Designing a minibinder against a Nudix hydrolase domain

The target, a Nudix hydrolase domain-containing protein: MTDVFSAGVLLYRRGEAGIEVLLGHMGGPLWAKKDASAWSIPKGEYRPDEEAARAAAAREFTEELGLPAPGGDWVELGDVRYGSGGRRKTLTVWAAEGDLNPDEIVPGTFDMEWPPRSGKIAAFPEIDRAAWFDPLTAQDKLGKGQRPFLTRLTEHLG

The starting binder, 92 residues long: EFTITIRASRDPGSDRIQYEVELRDRDTGESVVARMSGSARSRRSRRLRRIAEVAILLALILRDDERRREALREIFRLFGPDDDELFDAFLR

The predicted pose of the binder on its target:
């Protein structure tokens, strides 16, 4: 069994109509026309024997969005585990209160041949946009495996 | 029946790995191929996710519905246990 570990930051803020969370929309041609289940908490892989999960969450937030991770005290929301067979993925998420302007993200890029069979290599952002959502809307936006973190956040904030 | 072949190469001195992803119908001999590249410093699972995404895109250009579904099932069989997010978005 091979384990893969990821860590992420669920950034939230208190808006006029209540709590909002920041999600990033996955980039590239496969995701371009999808909205439901096409958004993610900023996250990334780390090796637990080389880096603490909270440190990895902060590093990956900045790597994915190009913006500083929020300061202050973070609340651990725990983990979700998914995958099957010979591989298992564990995602650990912290809640952090803060604000950011989604228009200011500077995401990393990846390359792939596009259009199909064209021979042309194009670059795409890893996260092609970010947005704030209320938690109920965010349930539809997130992939199914990440949805428990929304419940855990709202229960913590009471 | 489909097979998926990934060929990787790296130019001397380069930090990038070049990938060629081929989806081949063993019954007809037809194949579709796409290229991608990534940093040699990126995590293996991130590279595998991109390879799976490229394979799905190749399957989606197949015009025959039955062949397209067969190709997607093979992609899921090979990559699905390792990337539940991708599975949830495209194969459920």
């Amino acid at each position: 069994m091979t384990d893969v570990f990821s860590a992420g930051v669920l950034l939230y803020r208190r808006g006029e109509a209540g709590i909002e969370v920041l999600l990033g929309h996955m980039g590239g041609p496969l995701w371009a026309k999808k909205d439901a289940s096409a958004w993610s908490i900023p996250k990334g892989e780390y090796r637990p024997d080389e880096e603490a999960a909270r440190a990895a969450a902060a590093r990956e937030f900045t790597e994915e969005l190009g913006l500083p991770a929020p300061g202050g005290d973070w609340v651990e929301l725990g983990d979700v585990r998914y995958g099957s067979g010979g591989r298992r993925k564990t995602l650990t998420v912290w809640a952090a209160e803060g604000d950011l302007n989604p228009d200011e993200i500077v995401p990393g890029t990846f390359d792939m041949e596009w259009p199909p069979r064209s021979g042309k290599i194009a670059a795409f952002p890893e996260i092609d946009r970010a947005a704030w959502f209320d938690p109920l809307t965010a349930q539809d936006k997130l992939g199914k495996g990440q949805r428990p973190f929304l419940t855990r956040l709202t229960e913590h904030l009471g | 029946e489909f097979t998926i072949t990934i060929r990787a190469s790296r130019d001397p001195g380069s930090d990038r790995i070049q990938y060629e992803v081929e989806l081949r119908d063993r019954d007809t001999g037809e194949s579709v191929v796409a290229r991608m590249s990534g940093s040699a410093r990126s995590r293996r699972s991130r590279r595998l996710r991109r390879i799976a995404e490229v394979a799905i895109l190749l399957a989606l250009i197949l015009r025959d519905d039955e062949r397209r579904r067969e190709a997607l099932r093979e992609i899921f069989r090979l990559f699905g246990p390792d990337d539940d997010e991708l599975f949830d978005a495209f194969l459920r």

On the target, the site includes a hydrophobic patch around Leu30, Trp31, Met112 and Trp114, an exposed strand edge from Asp111 to Glu113, and acidic residues such as Glu45, Glu60 and Glu126. The binder pairs its third strand with that edge and lays helices across the patch. The structures and binding effects described here may be plausible, but all are computed and none measured.

1. Here is the binder carrying R35Y, R44H and D82Y, which is predicted to roughly match the incumbent, our starting sequence. On the third strand, Tyr35 gives up arginine's salt bridge to target Glu113 but keeps the backbone hydrogen bonds, suggesting that the charge is dispensable. His44 only grazes the target, while Tyr82 rests against target Arg87 as the aspartate did.

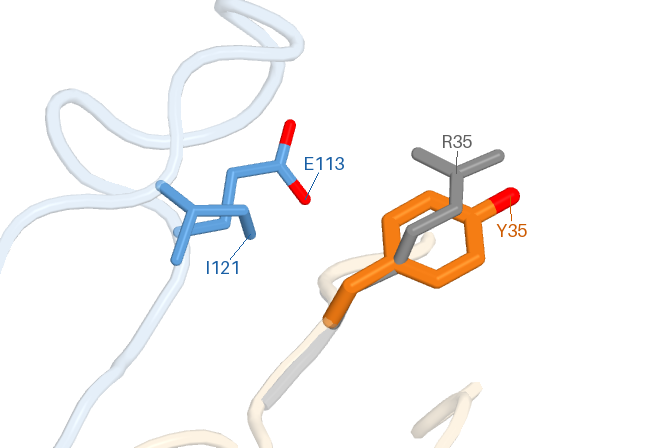
R35Y beside target Glu113 and Ile121, with the old side chain gray, the new one orange and target residues blue. Dashes in these pictures mark polar contacts in a single prediction; the text counts only contacts that most of the models share.

2. Incorporating S42R and P81I leaves predicted affinity about the same. Arg42, in a loop where serine had no steady contact, forms a salt bridge to target Glu126 while binder Arg50 loses its own, so the gain may amount to a swap. Ile81 gives up proline's faint contacts.

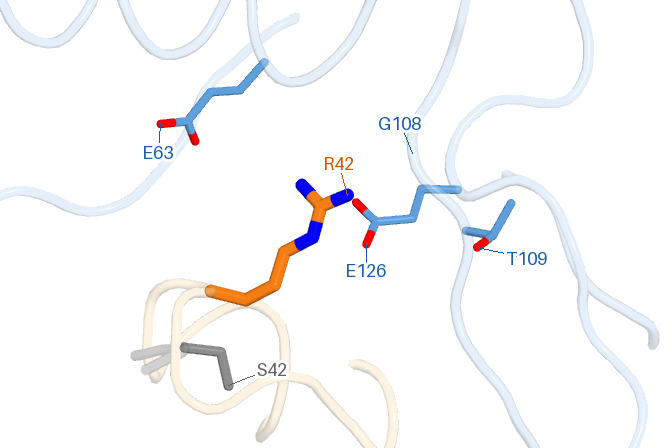
S42R with target Glu63, Gly108, Thr109 and Glu126.

3. The V32I and A34R changes hurt predicted binding. On the third strand, Ile32 loses valine's faint touch on target Arg117, and Arg34 reaches target Glu113 and Pro116. Meanwhile, the binder's first helix loses packing against target Met112, Trp114 and Pro116, perhaps because the long, charged arginine disturbs the fit.

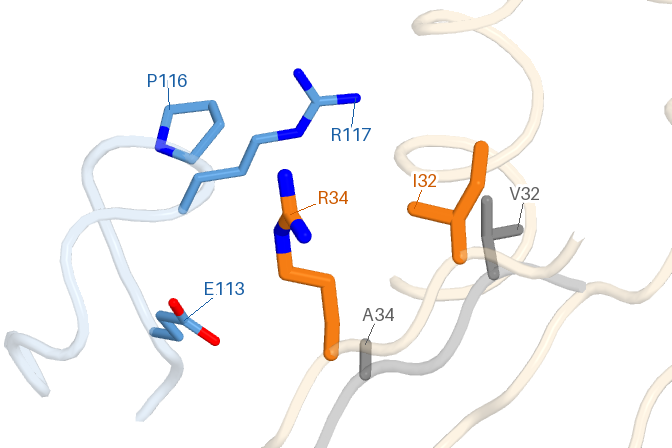
A34R and V32I with target Glu113, Pro116 and Arg117.

4. For E30W, R46Q and R49F, predicted affinity goes down. Neutral Gln46, in the first helix, cannot keep arginine's salt bridge to target Glu60, a plausible cost. The aromatics apparently do not compensate: Phe49 packs against target Met26, and Trp30 just brushes target Arg117.

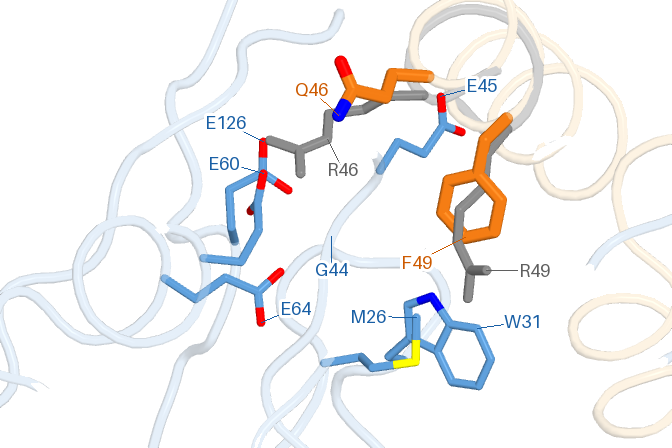
R46Q and R49F with target residues including Met26, Trp31, Glu45 and Glu60.

5. As for R50Q and I61K, the binder is expected to hold the target more loosely. Both sit in the first helix. Gln50 still lies against target Phe110 but loses the salt bridge to target Glu126. Lys61 gives up isoleucine's packing on target Pro116 and Arg117, a spot that probably prefers a hydrocarbon to another positive charge.

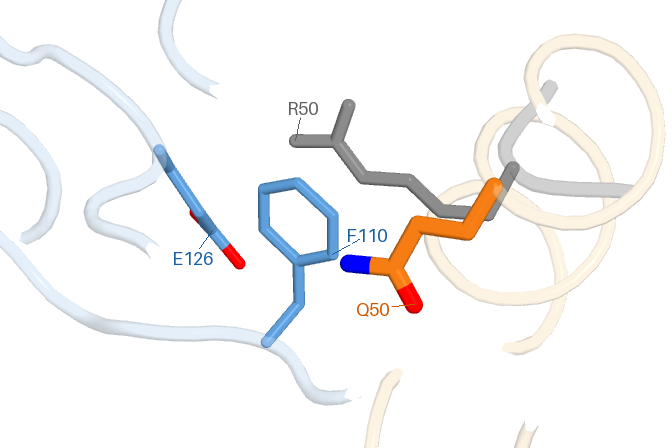
R50Q with target Phe110 and Glu126.

6. All told, the L57D, D82N and A89G variant is predicted to bind far more weakly. No reliable pose emerges, so only the old contacts offer clues. Binder Leu57 nestles among target Pro29, Leu30, Met112 and Trp114, where burying a carboxylate should be costly. Glycine at 89 also removes the methyl that met target Trp31 and may loosen the third helix.

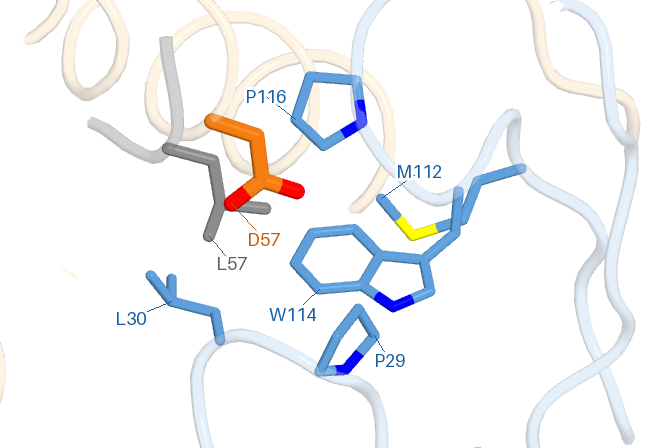
L57D with target Pro29, Leu30, Met112, Trp114 and Pro116.

7. Next is the binder carrying S45A and L57F, which is predicted to underperform the incumbent. Ala45 trades serine's hydrogen bond to target Glu45 for simple packing. Phe57 meets target Trp114 and Pro116 but loses leucine's hold on target Pro29, Leu30 and Met112, hinting that this pocket selects for shape as well as hydrophobicity.

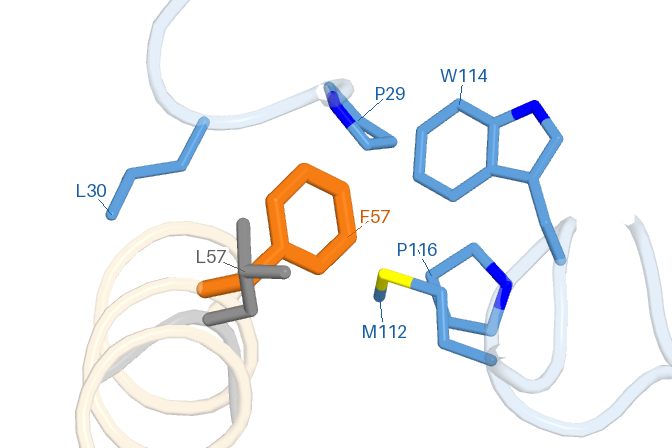
L57F with target Pro29, Leu30, Met112, Trp114 and Pro116.

8. Incorporating R35P and I61L makes little difference to computed affinity. Pro35 loses arginine's bonds to target Glu113, but binder Ser37 picks up a backbone hydrogen bond to that residue, so the strands seem to rearrange and stay paired. Leu61 preserves the hydrophobic contact with target Pro116.

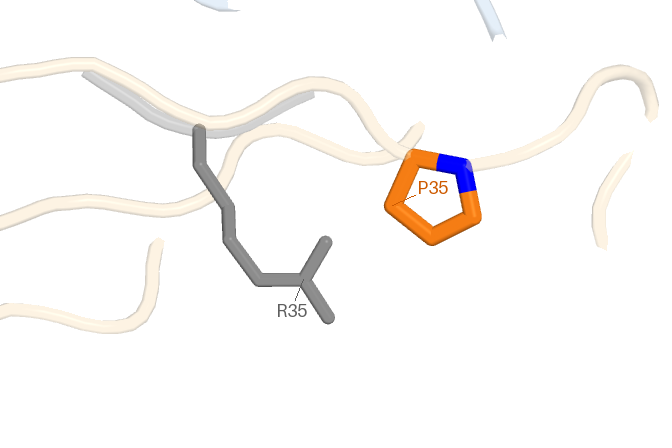
R35P, with the old binder laid onto the new pose and no target residue near enough to draw.

9. The R16Y and L57N changes hurt modelled binding. Tyr16, on the second strand, loses arginine's salt bridge to target Asp111. Asn57 only skims the hydrophobic pocket that leucine filled, and its polar amide is probably a poor match there.

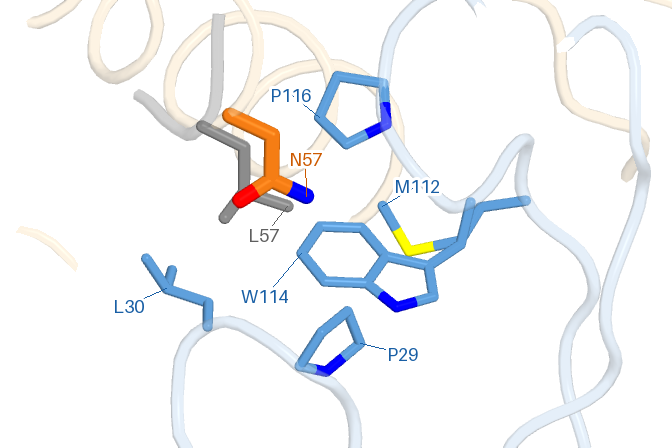
L57N with target Pro29, Leu30, Met112, Trp114 and Pro116.

10. For G80E and A89E, predicted affinity is essentially flat. Glu89, in the third helix, keeps alanine's packing on target Trp31 and adds a salt bridge to target Lys34, while Glu80 hardly reaches target Arg87. Binder Glu85 loses its salt bridge to target Lys43, which may offset the gain.

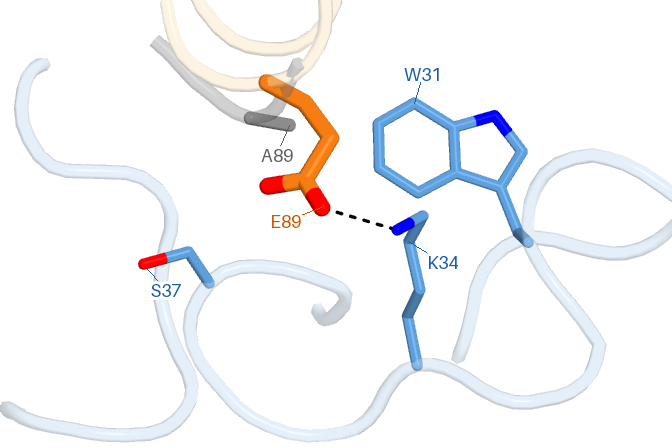
A89E with target Trp31, Lys34 and Ser37.

11. As for A34Y and R46N, the binder is expected to hold the target far more loosely. No pose is dependable enough to read new contacts from. Tyrosine may be too bulky where alanine just touched target Glu113, and asparagine lacks the charge that paired binder Arg46 with target Glu60. Either substitution could be responsible.

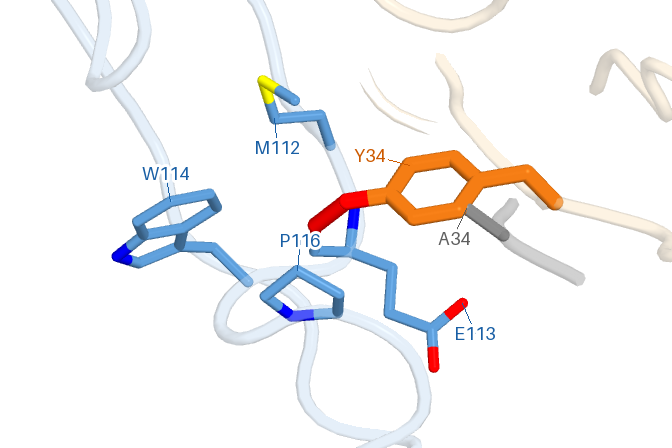
A34Y with target Met112, Glu113, Trp114 and Pro116.

12. All told, the P81I and D82A variant is predicted to bind much like the incumbent. Ile81 makes no lasting contact, and Ala82 gives up aspartate's packing on target Arg87. These second-helix side chains appear to contribute little.

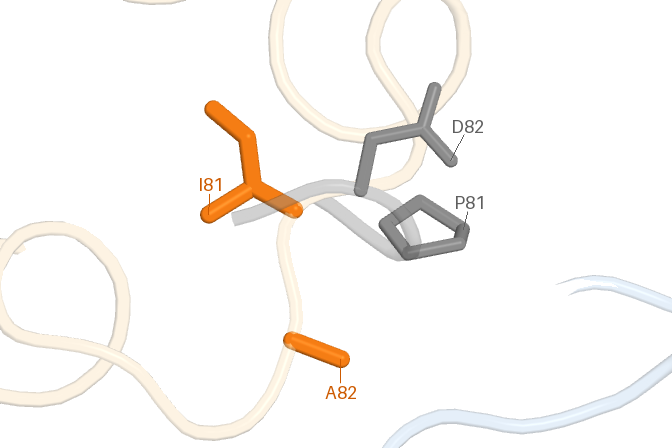
D82A and P81I, with the old binder laid onto the new pose and no target residue near enough to draw.

13. Here is the binder carrying V32I, L86E and D88E, which is predicted to underperform the incumbent. Ile32 now packs against target Arg117. In the third helix, Glu86 puts a charge against target Met26 and Trp31, nonpolar neighbors that likely suit leucine better. Glu88 loses aspartate's contact with target Lys144, and binder Glu85 lets go of target Lys43 and Gln146.

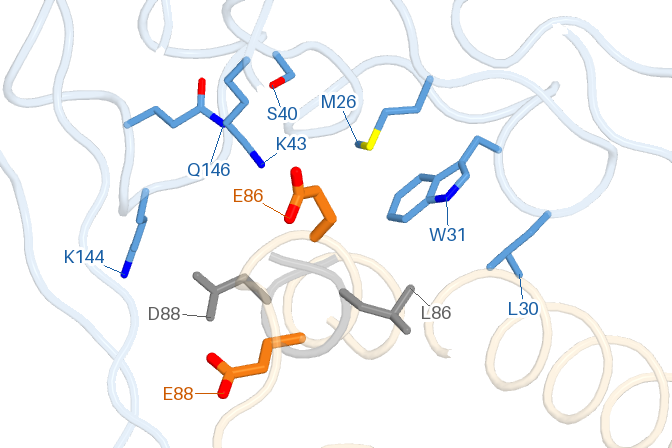
L86E and D88E with target residues including Met26, Trp31, Lys43 and Lys144.

14. Incorporating A34I, V54T and D84P greatly boosts predicted affinity, and this design becomes the incumbent. Where alanine hardly met the target, Ile34 packs against target Met112 and Pro116. Its branched, nonpolar side chain suits a strand and may fit where arginine and tyrosine did not. In the third helix, Pro84 trades aspartate's hydrogen bond to target Gly83 for packing on target Tyr82, while Thr54 touches target Met112 more lightly than valine did. The new packing is a likely explanation, but the substitutions' shares cannot be separated.

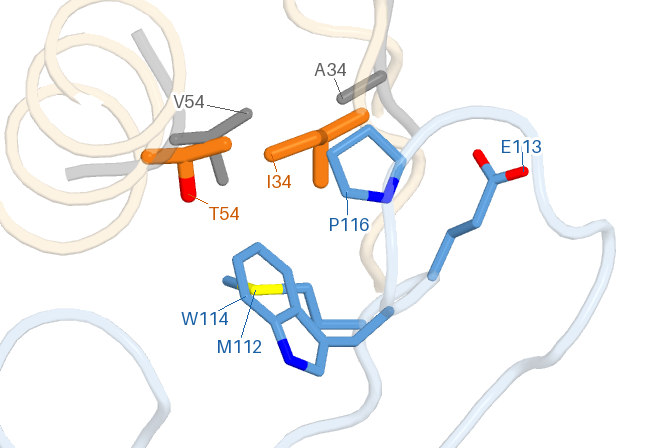
A34I and V54T with target Met112, Glu113, Trp114 and Pro116.

15. The S37N, E85R and D88S changes badly hurt predicted binding relative to the new incumbent. Asn37 loses serine's hydrogen bonds to target Asp111, including the backbone pairing. Glu85 was only lightly engaged, and although Arg85 reaches target Met26 and Ser40, it brings a positive charge close to target Lys43. Ser88 loses a faint contact with target Lys144. Weaker strand pairing and repulsion could both contribute.

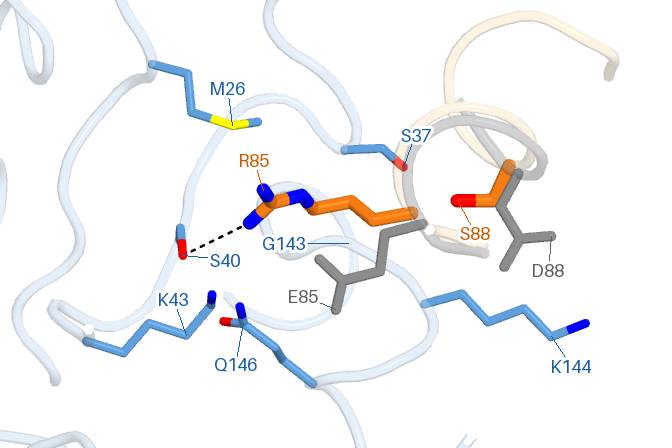
E85R and D88S with target residues including Met26, Ser40, Lys43 and Lys144.

16. For R35P and G38V, predicted affinity goes up, and both substitutions are kept. Pro35 sheds the salt bridge to target Glu113 but packs against it and retains a backbone hydrogen bond. Val38 only brushes target Phe110, though valine may steady the third strand better than glycine. Binder Arg46 also gains a salt bridge to target Glu63. R35P brought no gain alongside I61L in design 8, so proline cannot simply take the credit.

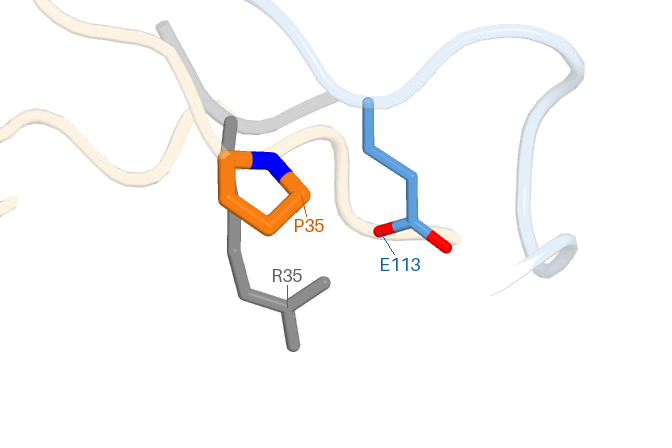
R35P with target Glu113.

Design 16 is the best overall, carrying A34I, R35P, G38V, V54T and D84P. It has a confidently modelled interface and is predicted to bind far better than the starting binder.

Its sequence: EFTITIRASRDPGSDRIQYEVELRDRDTGESVVIPMSVSARSRRSRRLRRIAETAILLALILRDDERRREALREIFRLFGPDDPELFDAFLR

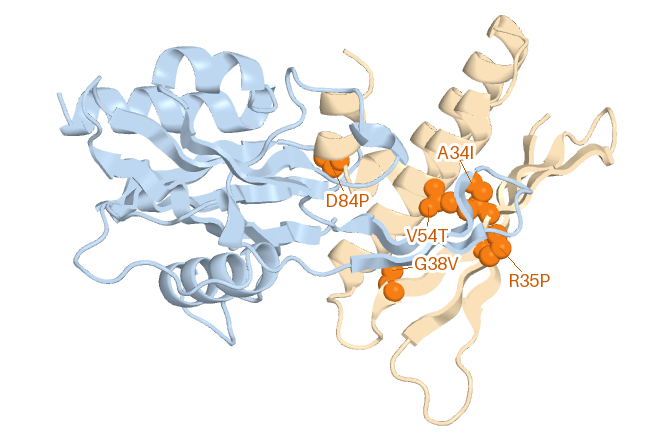
The final complex, with the target pale blue, the binder pale orange and side chains changed from the start as orange spheres.

What does this target want? Every design changes several residues, so the lessons are inferences, but the predictions favor well-fitted hydrophobic packing. On the binder, that means leucine at 57 for the pocket by target Leu30, Met112 and Trp114, isoleucine at 34 against target Met112 and Pro116, isoleucine or leucine at 61, and leucine at 86 against target Trp31. Proline at 84 sits well on target Tyr82.

Around that core, the predictions favor backbone pairing with target Asp111 and Glu113, serine at binder position 37, and arginines at 46 and, less clearly, 16 and 50 facing the target's acids. Binder positions 35, 81 and 82 look more forgiving. They argue against polar or aromatic residues at 57, arginine or tyrosine at 34, neutral amides at 46, lysine at 61, arginine at 85 and glutamate at 86.